# Nanobody mutations against a cyanobacterial Hfq-related protein

The surface covered by this nanobody was a patch of strands and loops on an Hfq-related domain-containing protein from Cyanobacteriota, where charged side chains lay beside prolines and exposed backbone. All structures and outcomes here were computed, and none was measured.

Target sequence: MQSFFERRGPRLDTTLPSVRHVQELIRIRTPVNVVLLSGKEFDGIIRWQDSHYLAMSTEPGTPLLLISLAAVASLRALS

Starting nanobody: EVQLVESGGGVVQPGGSLRLSCVASRIDFRKNMFAWYRQTPGNQRDWLATISVTGRTKYADSVKGRFTVSRDNAKNTVYLQMNSLRPEDTALYYCRDFRFEYWGQGTLVTVSS

The two are predicted to dock like this:
């Protein structure tokens, strides 16, 4: 009964190849280029991902940049 | 473990130029991004410039147009070309890698007449 009332947001669907690809990039700390629908670009390290956001380190030791997945046009490994 | 070694600091007059080097070892240099920072006594380290795997760069407003970051993958070296130096550029300069977030030991730049 308690678990019925505990709510979490949508879980990351690890059956999706795109999700698994990003999980690998996070694990190995591969630099990536992210292009937004606005045309803005970011290079950095993806530190984590959930169902709505990528958290990206664009300046080491500073707060992570949260990028809405809905705003992403493309993501490319730079190595 | 990663080792970053900065060099090229020294004393220069206002309006002068210096080129700093950061040599990286024990790391796949080509698969990494790097940044330059500086620190004055009693203050945090300030970000100055970043260079990506592909050579794409970004600069803090305070140094844009005066400083240029570059990389030489054959020498595992990141450079910071500093032109039109001002007394407020006097600081200890550090490089840092993105993947493992190591710091170098720093190189001192003094701009004074």

Residues are numbered sequentially along each chain, without an antibody numbering scheme. Mutations always refer to the binder, and the starting design served as the first lead.

## R56->N and R99->Y

With R56->N in CDR2 and R99->Y in CDR3, computed binding fell sharply. R56 had formed a salt bridge with target D43, while R99 had hydrogen-bonded to the backbone of target I28 and R29. Neither replacement offered arginine's charge or flexible reach, and the mutant could not be placed reliably.

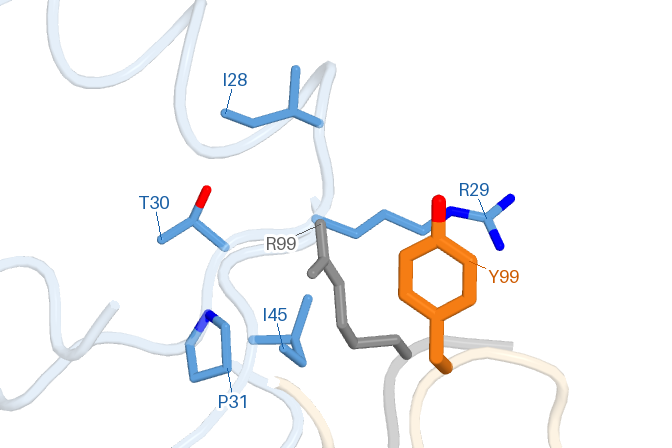
R99->Y near target I28, R29 and P31, with the old side chain gray, the new one orange and target residues blue. Each close-up shows one of several predicted models, with close polar atoms joined by dashes; only those that persist from model to model count as bonds in the text.

## S52->N and F100->M

Computed binding went down for S52->N in CDR2 with F100->M in CDR3. S52 had hydrogen-bonded to target D43, whereas F100 only grazed target R29. Asparagine may have been too large for the serine's place, but no dependable pose emerged to check this.

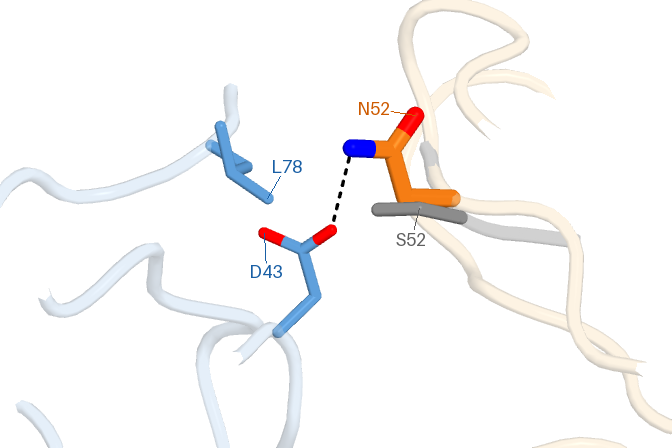
S52->N with target D43 and L78.

## M33->N and R96->F

Pairing M33->N in CDR1 with R96->F in CDR3 lowered computed binding greatly. M33 had rested on target P31, D43 and G44, and R96 had hydrogen-bonded to the backbone of target P60. The pose became uncertain, perhaps because asparagine covered that patch poorly or the rigid ring did not fit beside the proline.

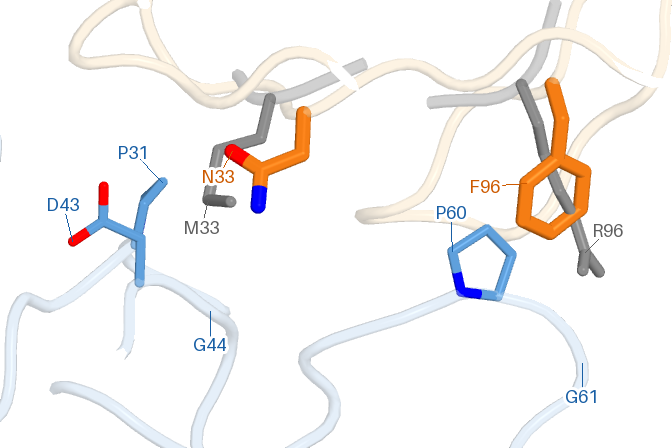
M33->N and R96->F with target P31, D43, G44 and P60.

## R96->D and F98->E

The CDR3 mutations R96->D and F98->E sent computed binding far down. F98 had lain across target I45, T58, E59 and P60, the last shared with R96. Two carboxylates were probably ill-suited to a partly nonpolar, already acidic surface, and no convincing complex was found.

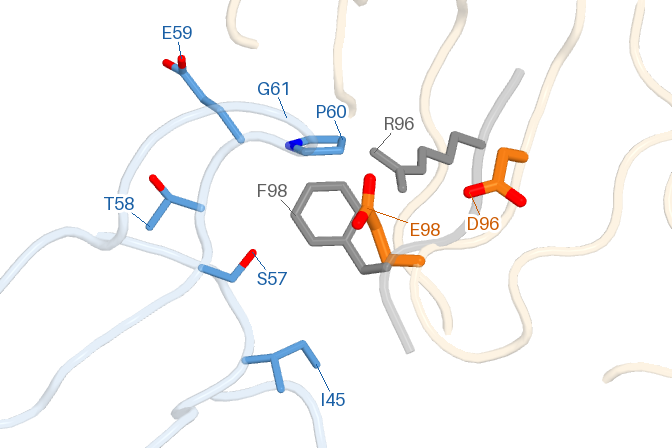
F98->E and R96->D with target I45, T58, E59 and P60.

## T50->S and R56->T

Computed binding declined with T50->S and R56->T, both in CDR2. The shorter T56 lost arginine's packing on target E41 and its salt bridge with target D43, which it now only brushed. T50 had hardly reached target T58, so the missing charge pair seemed the likelier cause.

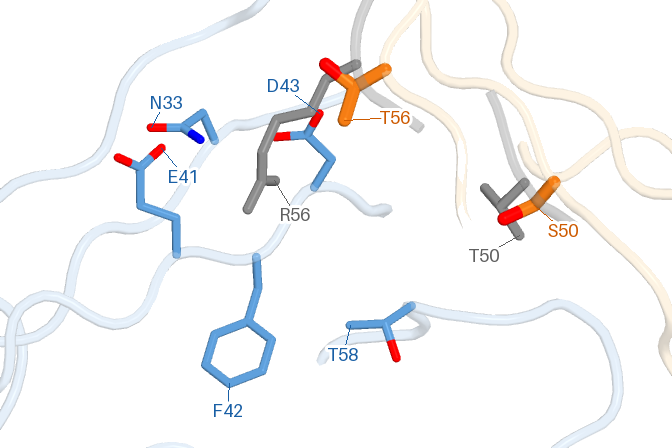
R56->T and T50->S with target E41, D43 and T58.

## R56->G and R99->G

R56->G with R99->G produced a large drop in computed binding. Glycine left no side chain to pair with target D43 or reach the backbone around target R29, and it may also have loosened both loops. The binder's placement was unresolved.

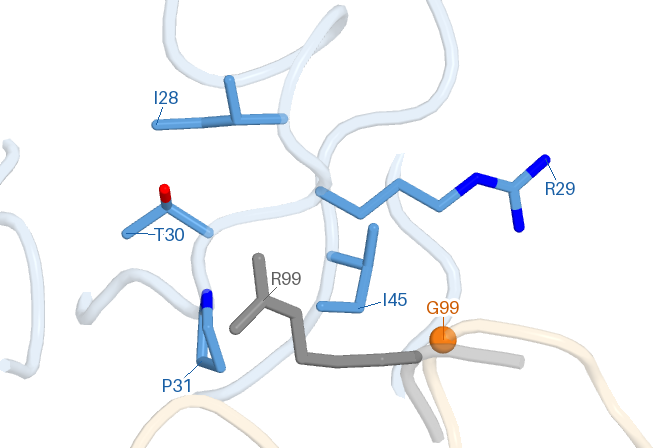
R99->G with target I28, R29 and P31.

## M33->F and V53->I

For M33->F with the CDR2 mutation V53->I, computed binding went down. F33 still covered target P31, D43 and G44, and I53 kept valine's contacts with target P31 and L78. Around target P60, binder A35 and Y37 gained packing while R96 lost it. The extra bulk may have shifted the binder, though the contacts gave no clear explanation.

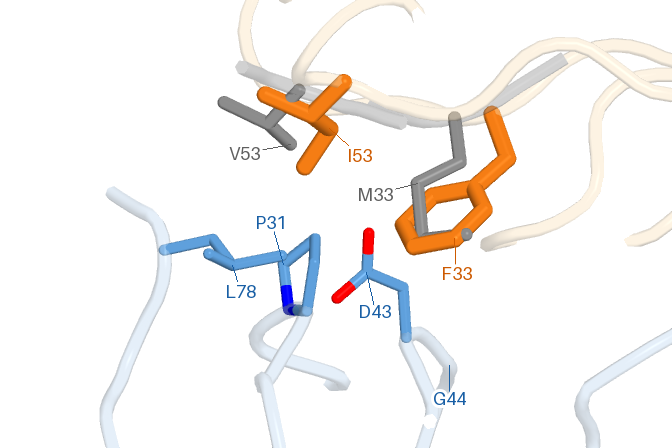
M33->F and V53->I with target P31, D43, G44 and L78.

## F34->Y and R96->V

Computed binding went up with F34->Y in CDR1 and R96->V, and this mutant became the current lead. Position 34 made no lasting target contact either way. V96 gave up arginine's hydrogen bond but still packed against target P60, now joined by binder W103, while F98 traded target E59 for G44. A compact nonpolar residue may have let the proline settle closer, although a contribution from Y34 could not be excluded.

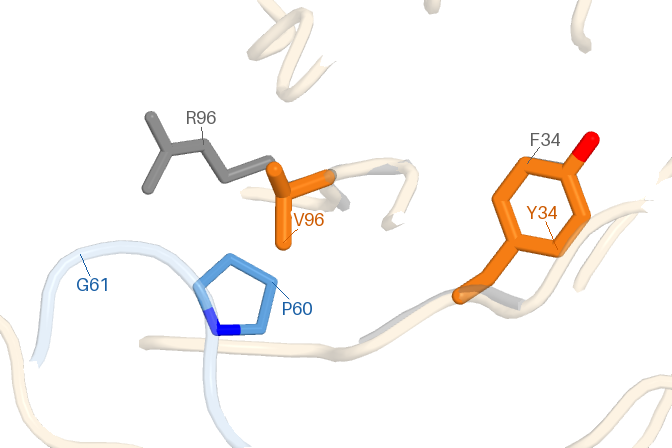
R96->V and F34->Y with target P60 and G61.

## F100->W and E101->D

F100->W and E101->D in CDR3 reduced computed binding relative to the new lead. W100 lay more fully against target R29, and D101 kept the salt bridge to target R47 but lost glutamate's packing on target P60. Binder F98, R99 and W103 also lost packing, on target G44, P31 and P60 respectively. These losses apparently outweighed the larger ring's contact.

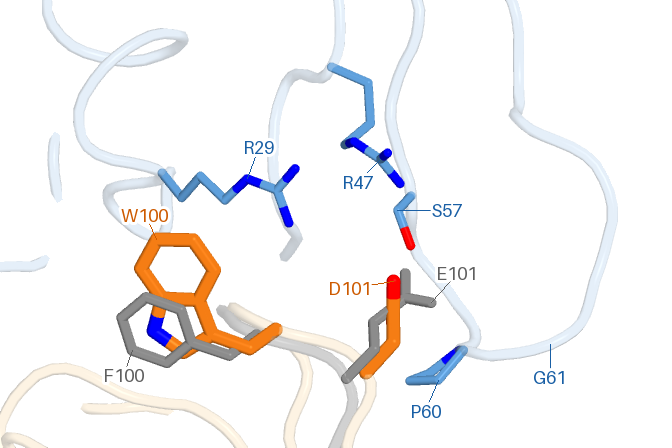
E101->D and F100->W with target R29, R47 and P60.

## K31->P and M33->F

Computed binding dropped steeply with K31->P and M33->F in CDR1. The new proline, like the lysine, only skimmed the target, and F33 kept methionine's partners. Binder A35 and Y37 again gained packing on target P60, but E101 and W103 lost it, and F98 left target G44. Both F33 mutants thus rearranged the contacts at P60, suggesting that the ring changed how the binder sat.

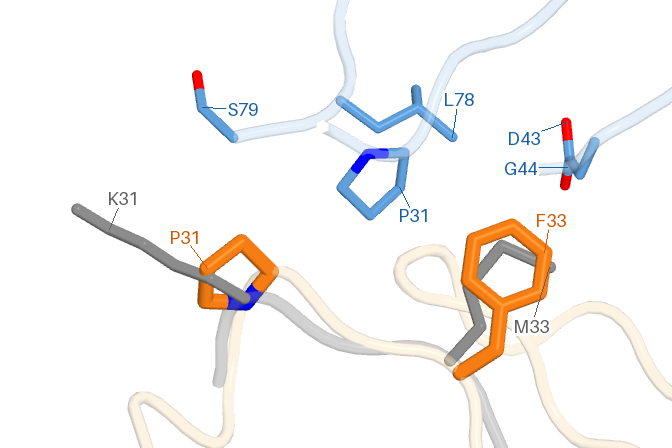
M33->F and K31->P with target P31, D43, G44 and S79.

## R30->S and M33->I

R30->S and M33->I in CDR1 raised computed binding, and both were carried forward. Position 30 had no stable target contact before or after. I33 covered target P31, D43 and G44 as methionine had, and binder F100 now packed against target R29. Isoleucine may have supplied a firmer nonpolar surface without a ring's bulk, but its effect was not separated from that of S30.

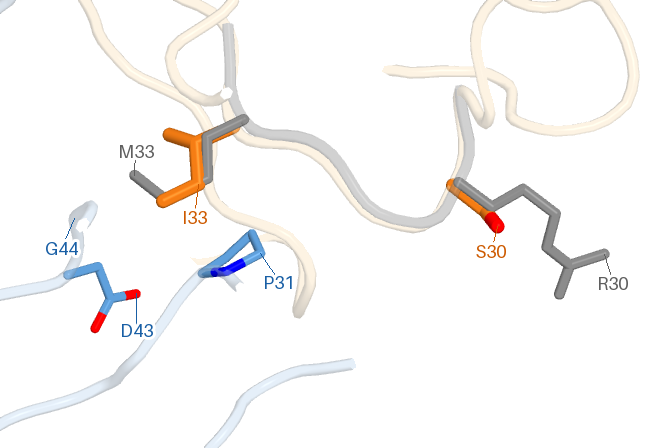
M33->I and R30->S with target P31, D43 and G44.

## N32->E and D97->E

With N32->E in CDR1 and D97->E in CDR3, computed binding went up, making this the current lead. Position 32 still only grazed target P31, and position 97 lost its faint touch on target P60. Binder K31 gained a backbone hydrogen bond to target S79. The benefit may have come through loop shape, since neither glutamate's own contacts explained it.

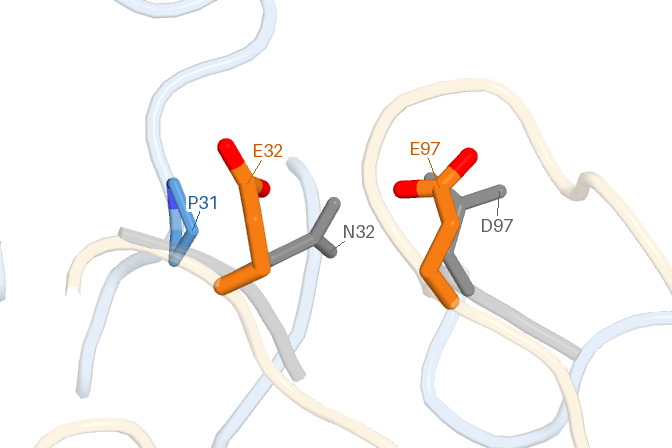
N32->E and D97->E with target P31.

## V53->P and V96->T

Computed binding decreased for V53->P with V96->T. P53 kept target L78 but lost target P31, while the more polar T96 still lay against target P60. Binder S52 lost its hold on target D43, although R56 gained a salt bridge to target E41. Proline may have bent CDR2 enough to displace the neighboring serine.

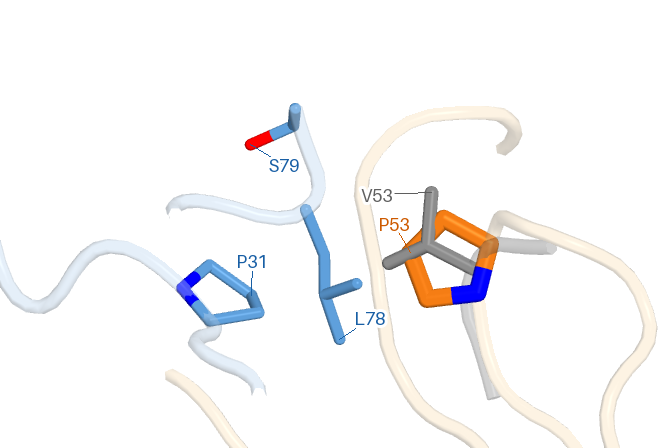
V53->P with target P31, L78 and S79.

## S52->G and R56->Q

S52->G and R56->Q cut computed binding severely. The hydrogen bond and salt bridge to target D43 both vanished, and neither new residue stayed in contact with the target. Binder I33 also lost target G44, and F98 lost target T58, suggesting that the grip on the aspartate had steadied nearby packing.

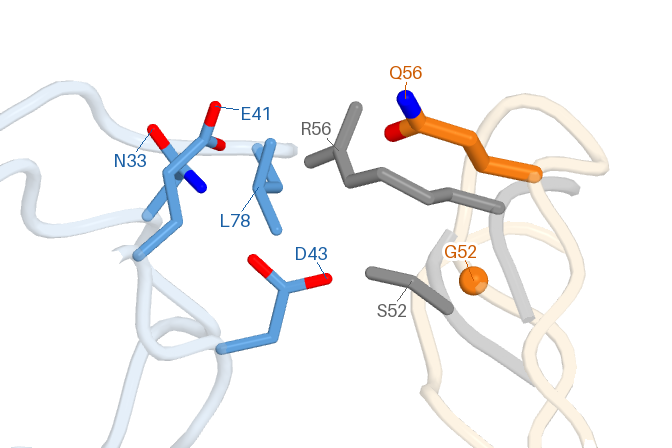
R56->Q and S52->G with target E41 and D43.

## F98->S and R99->D

A large fall in computed binding followed F98->S and R99->D. Serine could hardly replace the ring spanning target G44, I45, T58 and P60. Aspartate could not donate side-chain hydrogen bonds to the backbone around target R29, however complementary its charge looked. No trustworthy pose remained.

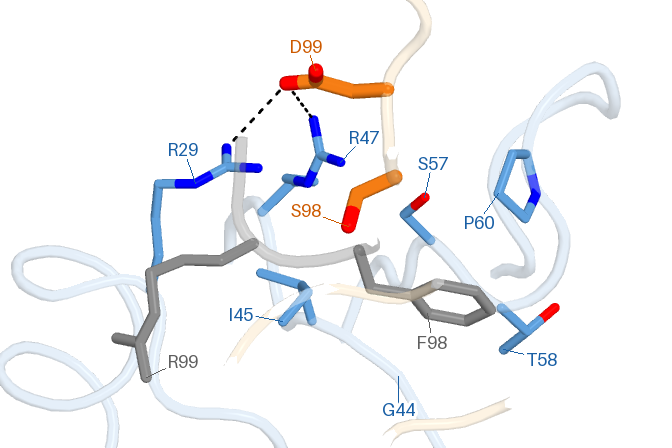
F98->S and R99->D with target R29, G44, I45, T58 and P60.

## R99->F and E101->L

Under R99->F and E101->L, computed binding went down markedly. In the current lead, R99 hydrogen-bonded to the backbone of target I28 and R29, and E101 rested on target P60. Leucine might have kept such packing, but phenylalanine's ring had no hydrogen-bond donor. That loss was a plausible cause, though the pose was too uncertain to tell.

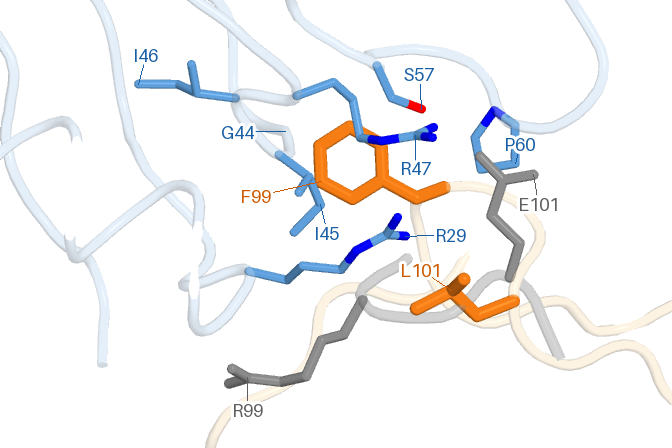
R99->F and E101->L, laid onto the earlier design's pose, with target R29, I45, R47 and P60.

## F98->R and E101->D

Computed binding fell a long way with F98->R and E101->D. R98 hydrogen-bonded to target S57 and T58 and packed against target E59 and P60, but abandoned target G44 and I45. D101 exchanged packing on target P60 for a salt bridge with target R29. The added polar contacts apparently could not make up for the lost nonpolar cover.

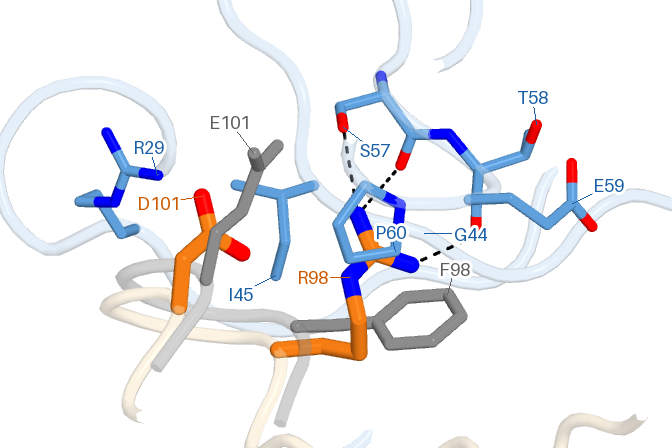
F98->R and E101->D with target R29, I45, S57, T58 and P60.

## The final design and what the target wanted

The best design carried R30->S, N32->E, M33->I, F34->Y, R96->V and D97->E. Its computed binding was far above that of the start, and its interface was modelled with confidence.

Final nanobody: EVQLVESGGGVVQPGGSLRLSCVASRIDFSKEIYAWYRQTPGNQRDWLATISVTGRTKYADSVKGRFTVSRDNAKNTVYLQMNSLRPEDTALYYCVEFRFEYWGQGTLVTVSS

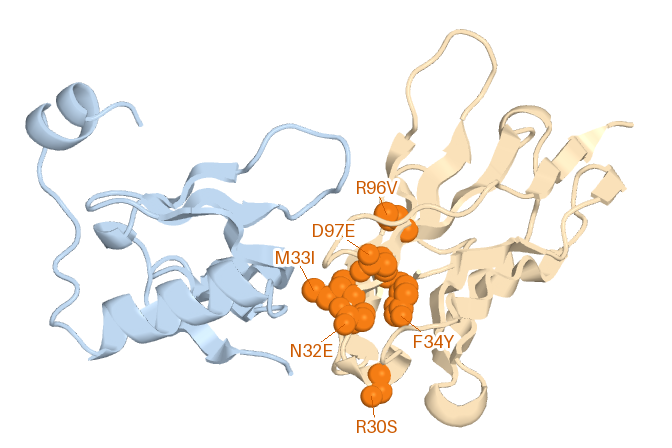
The whole final complex, with the target pale blue, the binder pale orange and side chains that differ from the start as orange spheres.

The predictions favored three anchors on the binder: a small hydroxyl and a long positive side chain (S52 and R56) at target D43, an aromatic F98 across target G44, I45, T58 and P60, and R99 donating hydrogen bonds to the backbone of target I28 and R29. Every mutant that altered one of these lost computed binding, though mutations always came in pairs, so individual contributions remained inferences.

Around the anchors, the models preferred compact nonpolar side chains: binder I33 and V53 at target P31, and V96 at target P60. Binder Y37, E101 and W103 completed the surroundings of P60, while F100 lay on target R29 and K31 met target S79.

The predictions argued against a ring or asparagine at binder position 33, proline at 31 or 53, polar or charged replacements at 98, and shortening E101 to aspartate. New salt bridges did not rescue mutants that gave up packing or the hold on target D43.